# A minibinder against the aromatic patch of a YggT family protein

A tryptophan, paired with a phenylalanine at the end of a helix, marked this site on a YggT family protein from Atopobiaceae.

Target: MANLSYVLYRLLDFYQILIIVEVALSWFRIGRDGVVADIQAVLRRLVEPYLGIFRRFVPPMGGLDFSPVVALLALQLVERIIL

Starting minibinder: SEEEERRRRLMEAIERLIEANKELIEELLKKVPPGSEAAQRLAFASVLVDILEEKYRRAKEEGGGPEELELIAGALAVLLAALKNAKEEVEAAQ

Here is the predicted structure of the unmutated complex.
Amino acid sequence: MANLSYVLYRLLDFYQILIIVEVALSWFRIGRDGVVADIQAVLRRLVEPYLGIFRRFVPPMGGLDFSPVVALLALQLVERIIL
Amino acid sequence: SEEEERRRRLMEAIERLIEANKELIEELLKKVPPGSEAAQRLAFASVLVDILEEKYRRAKEEGGGPEELELIAGALAVLLAALKNAKEEVEAAQ
């Protein structure tokens, strides 16, 4: 009953939320200990394979890594194609 | 019903979180040097809030369930906590 396009769209939305949360934790140095650190480690493992691809093609400019921005925009584009 | 009341509370929380994030980003942008690494991260944070706001709007219009709204609210809450931590760092450096 679930449309394959709908399922893929939901998975992409969820993955984008994971990226946003991981970036927020990483960029603004929230929590170095305990539960927050464990959660961040799990999130990093889930999103790093994807973000790592973009780091090869998006050089750091001004000392800041813009790879997550490009990666998020790419997922937004994929959603537009899938619907 | 109880489910509809829960959904309503989540929507109110999300709207407050979106506003709080936007206000804090604007506040911090006034305190950091233009063109700095901090300013760039704040501009990106603004993009993240916009993405979450659009996902919220879509979920609201399409009747998204409480689970989807909880994820959006959670992401906004984490981002707000990150911005509050950044605010403390900015104010300690002054």

The target's W27 and F28 adjoined a hydrophobic surface, with R10 and D13 farther along. The binder faced it with helices 2 and 3; all mutations refer to the binder. Every structure and binding effect here was computed, not measured.

## Helix 2 and the hydrophobic surface

Trial 1, F44I/L48F/E62Q, raised predicted affinity and became the reference. On helix 2, I44 kept target W27 and V69, trading V23, P68 and L72 for L64 and F66. F48 reached beyond target I20 to V23, W27 and L72, perhaps filling vacated space. Q62 gave up a salt bridge to target R10.

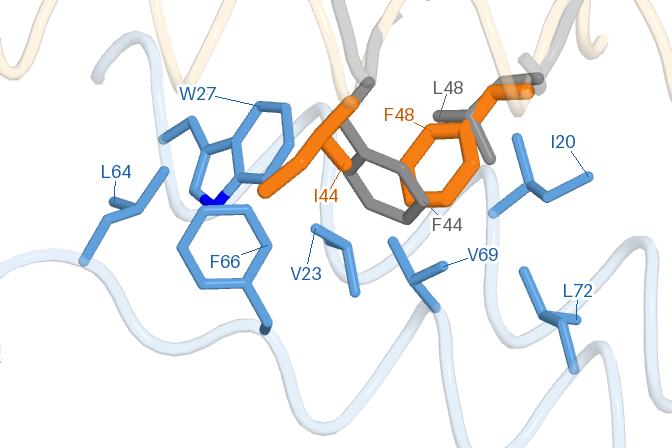
F44I/L48F, with old side chains gray, new ones orange, and target residues including I20, V23, W27 and L72 blue. These views use one predicted model apiece and draw its polar contacts as dashes; the text goes by what most predictions agree on, which may be fewer bonds.

Trial 2, Q40M/R41K/V47W/L71P, brought a predicted gain and replaced the reference. W47 covered target V69, L72 and L73, where valine had only grazed V69, plausibly burying more hydrophobic surface. K41 added target W27 and F28, M40 kept F66 but lost L64, and P71 on helix 3 added I17. No mutation's share was isolated.

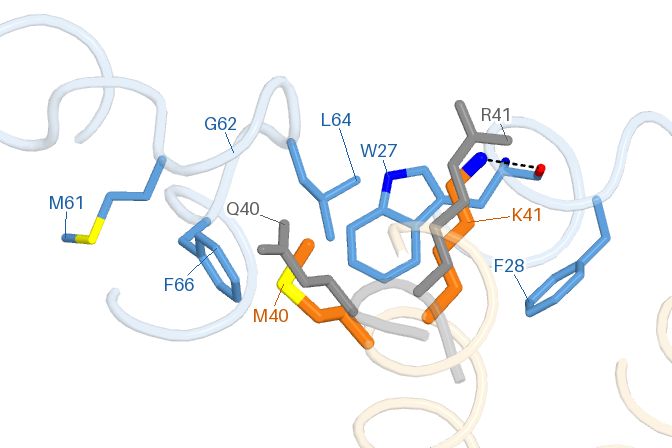
Q40M/R41K beside target W27, F28, L64 and F66.

Trial 3, F48Y/P71I/A75P, was much less likely to bind, by the model. Y48 kept phenylalanine's partners but brought a hydroxyl into nonpolar surroundings. I71 lost target F14, while P75 touched target V21 and may have distorted helix 3.

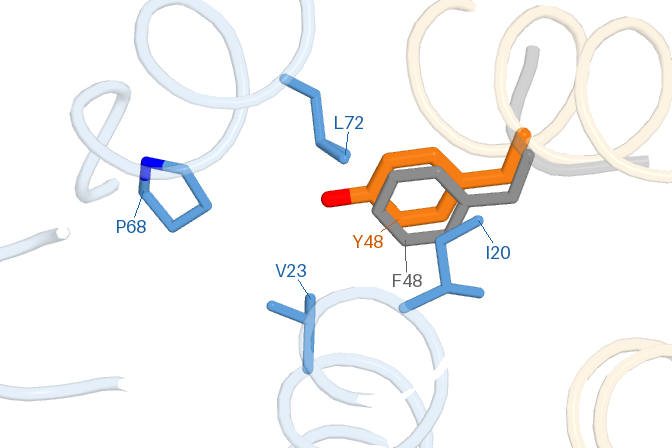
F48Y among target I20, V23 and L72.

With M40R/K41F/I44W in trial 4, predicted affinity fell sharply. F41 retained only target W27, losing its backbone hydrogen bond, F28 and L64. R40 moved from target F66 to L64. W44 added target D65, though two new rings beside W27 may have been too bulky.

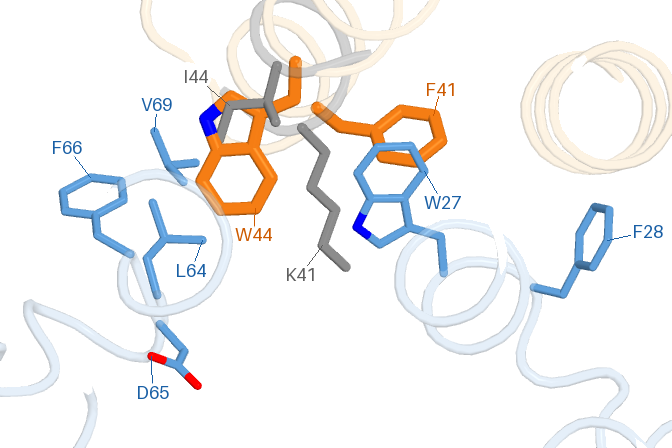
I44W/K41F near target W27, F28, D65 and F66.

## Around target F28 and I20

Trial 5, A38L/A82L/A86K, gave higher predicted affinity and became the reference. On helix 3, L82 spread across target A24, L25, F28 and R29, where alanine had met F28 and I30. K86 lay against target F28, and L38 on helix 2 brushed it. Enclosing that ring more fully probably helped.

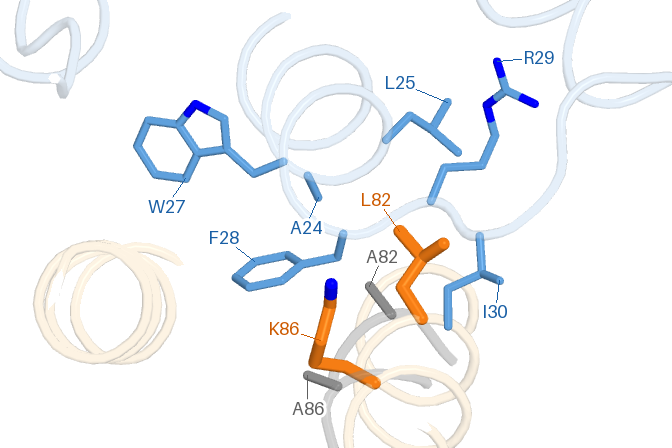
A82L/A86K around target A24, L25, F28 and R29.

A large predicted loss followed F48A/I51V/L79I/L82A in trial 6. A48 and V51 on helix 2 only skimmed the target, I79 on helix 3 left target F28, and A82 lost A24, L25 and R29. These side chains likely left the hydrophobic surface underfilled.

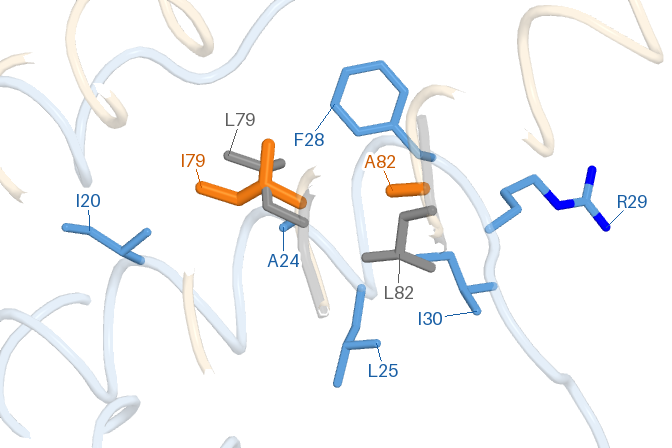
L82A/L79I near target I20, A24, L25 and F28.

For trial 7, K41R/F48Y/L83Y, predicted affinity was far lower. R41 lost target F28, which Y83 on helix 3 still touched. Y48 again kept its partners, so the cost of burying a hydroxyl remained a plausible but untested explanation.

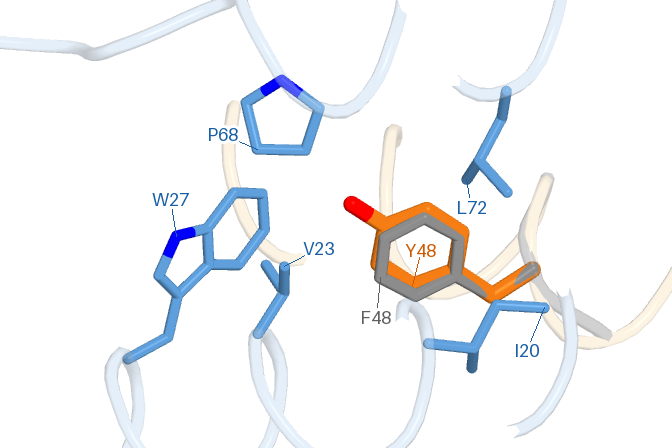
F48Y beside target I20, V23, W27 and L72.

Trial 8, L42I/L52I/K55P, left predicted affinity about unchanged, and the reference stayed. On helix 2, I42 loosened from target F28 and I52 kept I20. P55 gave up lysine's salt bridges to target D13 and E79 and its hydrogen bond to Q16. Those links seemed dispensable, although binder E54 may have compensated by bonding to target Q76.

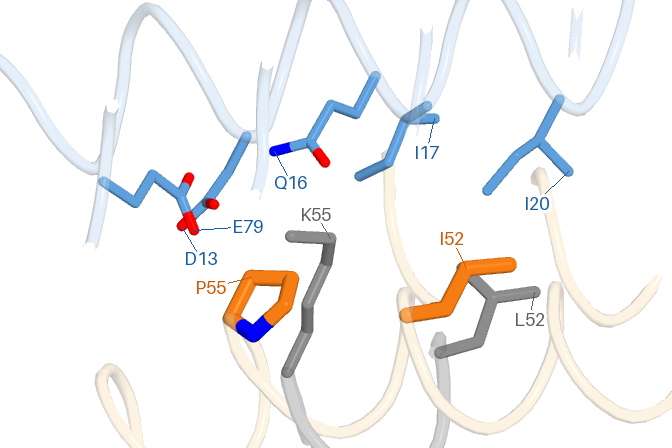
K55P/L52I near target D13, Q16, I20 and E79.

In trial 9, I44M/W47E/I51Q/N85M produced a steep predicted loss. E47 abandoned target V69, L72 and L73, a patch ill suited to a carboxylate. Q51 hydrogen-bonded to target Q76 but left I20. M44 added target L64, and M85 on helix 3 made no lasting contact.

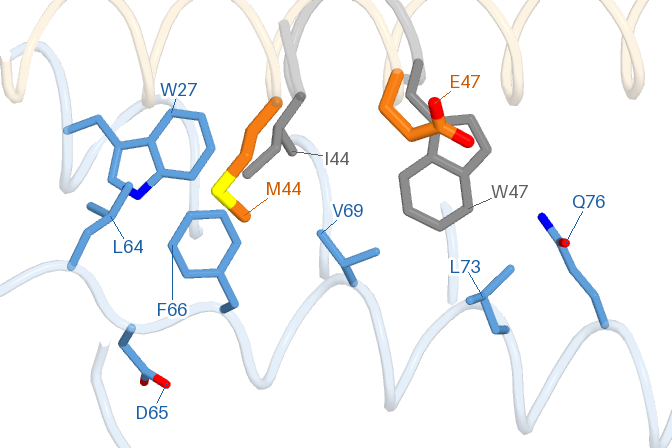
I44M/W47E near target W27, F66, V69 and L73.

The model rated trial 10, L38M/M40Y/L42E/E67Q, far less likely to bind. Y40 gained target W27, F66 and a backbone hydrogen bond to D65, but charged E42 drew back from F28. M38 and Q67 stayed marginal. The binder's N-terminal region newly met target F57 and V70, suggesting a shifted arrangement.

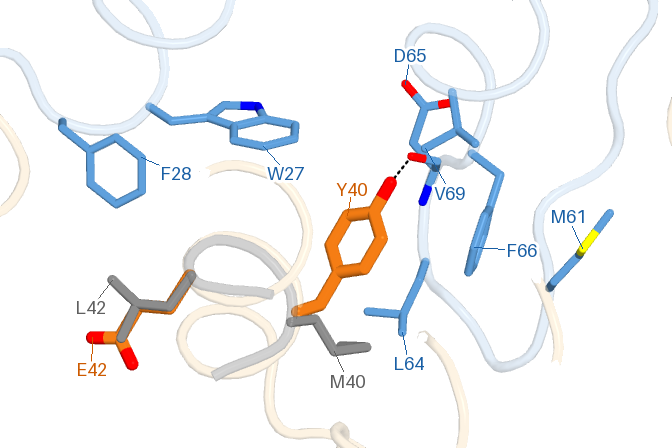
M40Y/L42E near target W27, F28, D65 and F66.

Trial 11, F48V/L82R/K86H, lowered predicted affinity greatly. V48 kept only target I20, and H86 hardly reached F28. R82 formed a salt bridge with target D33 and hydrogen bonds to the L25 and F28 backbone, which apparently could not offset the lost packing.

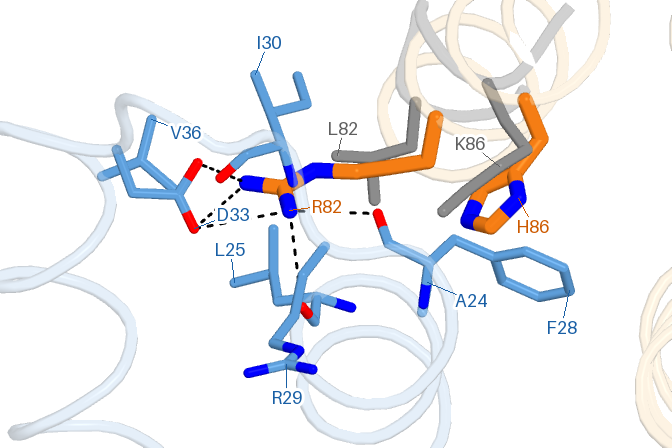
L82R/K86H near target L25, F28 and D33.

## The polar end and the interface core

Trial 12, K55F/E67M/A75K/N85D, showed a large predicted loss. The model could not place this binder reliably, so its contacts were unknown. F55 removed the charge facing target D13 and E79, as P55 had without penalty. On helix 3, K75 put a charge where alanine had sat near target I17 and V21, another possible cause.

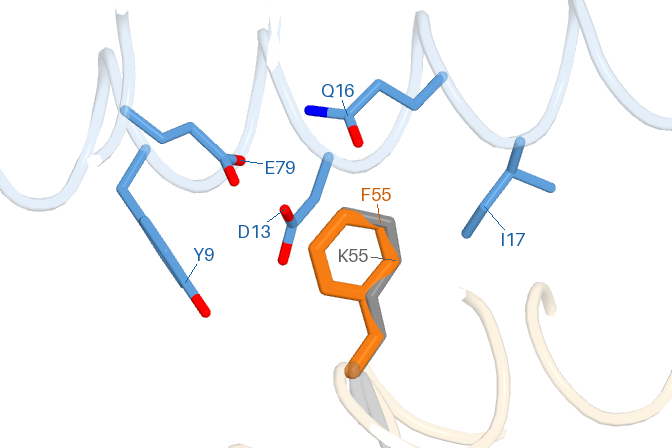
K55F laid onto the reference pose, near target D13, Q16 and E79.

Predicted affinity was lower for trial 13, L42R/A45V/L82Y. On helix 2, R42 lost target F28 and V45 shifted from F28 to W27. Y82 met both target rings but left A24, L25 and R29, suggesting a poorer fit than leucine.

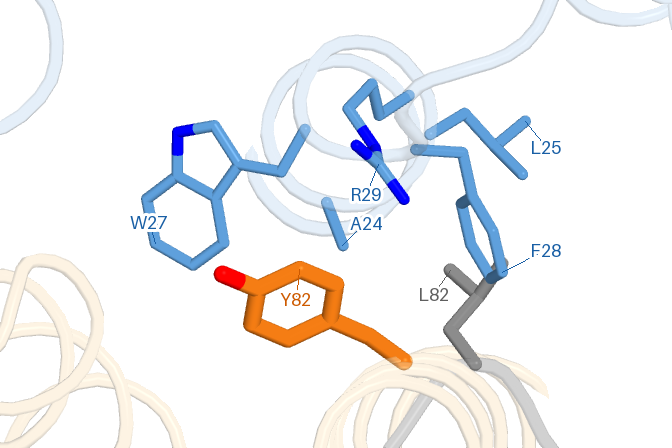
L82Y near target A24, L25, W27 and F28.

E37K/F48L/I72R, in trial 14, gave a predicted loss. L48 kept target I20 but lost V23 and L72, consistent with a need for phenylalanine's reach. The loss came despite K37 on helix 2 settling against target G63 and L64, and R72 on helix 3 pairing with D13.

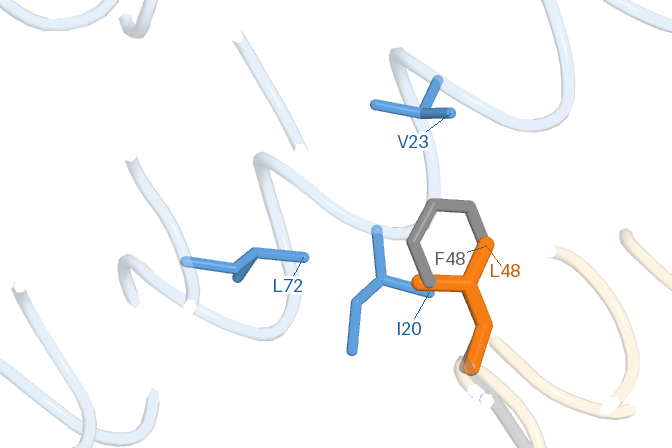
F48L among target I20, V23 and L72.

Trial 15, K41N/W47R/K55R, was much less likely to bind, by the model. No dependable pose emerged. R55 preserved the charge, so likelier causes were the shorter N41 near the target's rings and an arginine replacing the tryptophan over target V69, L72 and L73.

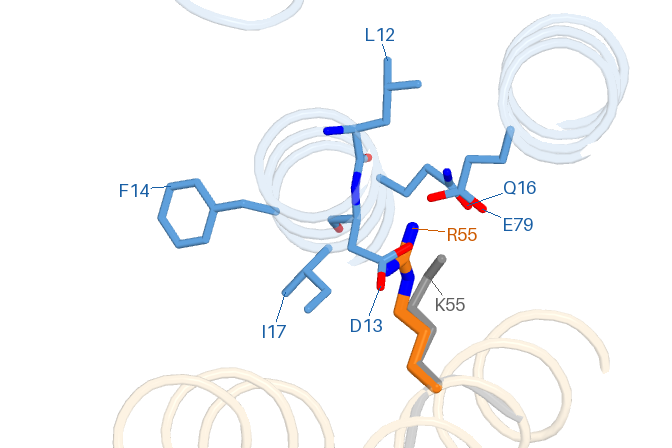
K55R laid onto the reference pose, near target D13, Q16 and E79.

## The flanks, from target R10 to I30

Trial 16, L38M/A45E/E67D/E68I, reduced predicted affinity. On helix 3, I68 still touched target R10 but lost glutamate's salt bridge to it and hydrogen bond to Y6; D67 made no lasting contact. M38 and E45 met target F28, the latter placing a possibly costly charge against the ring.

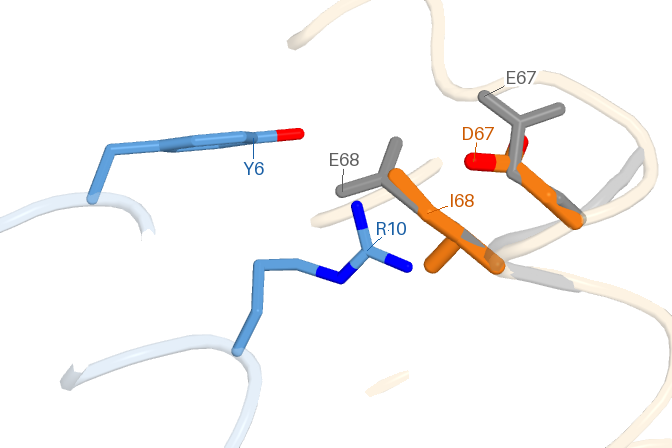
E68I/E67D near target Y6 and R10.

With trial 17, K41A/L42F/K86R, came a predicted loss. A41 kept target F28 but lost W27 and L64, while F42 stayed on F28. R86 added target I30 and hydrogen bonds to the W27 and F28 backbone, seemingly too little to compensate.

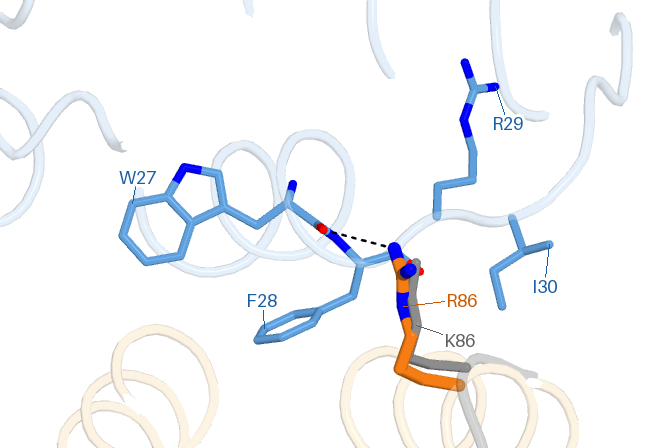
K86R near target W27, F28 and I30.

Trial 18, I44T/R58L/L79M/L82H, had lower predicted affinity. T44 lost target F66 and V69, M79 left F28, and H82 retained only L25 and F28. L58 on helix 2 gave up a hydrogen bond to target Y9 and a salt bridge to E79. Either the packing or the polar losses could have been responsible.

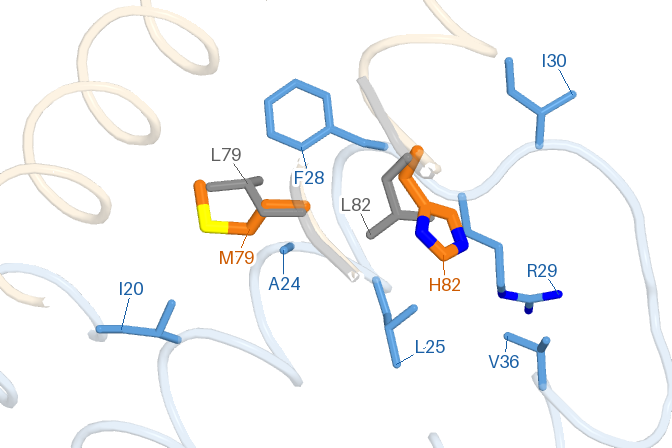
L82H/L79M near target I20, A24, L25 and F28.

## What the target asked of a binder

The best design combined the mutations of trials 1, 2 and 5, and its predicted affinity was far above the starting design's.

Final minibinder: SEEEERRRRLMEAIERLIEANKELIEELLKKVPPGSELAMKLAIASWFVDILEEKYRRAKEQGGGPEELEPIAGALAVLLALLKNKKEEVEAAQ

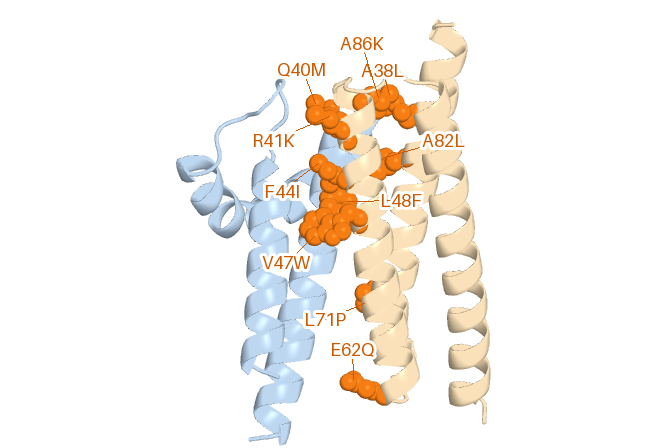
The final complex, with the target pale blue, the binder pale orange and side chains that differ from the start as orange spheres.

Mutations always came in groups, so individual preferences were inferred. The predictions favored a hydrophobic core on helix 2: F48 over target I20, V23 and L72, W47 over V69, L72 and L73, and I44 against W27, F66 and V69. They also favored surrounding target F28 with leucines, notably binder L82, and the long side chains of K41 and K86.

At the polar end, binder E68 facing target R10 and R58 facing Y9 and E79 looked worth keeping, whereas K55's salt bridges appeared optional.

The predictions disfavored designs with smaller side chains or tyrosine at binder position 48, a charge at 42, 45 or 47, or alanine, arginine, tyrosine or histidine replacing L82. New hydrogen bonds and salt bridges did not rescue designs that gave up core hydrophobic packing.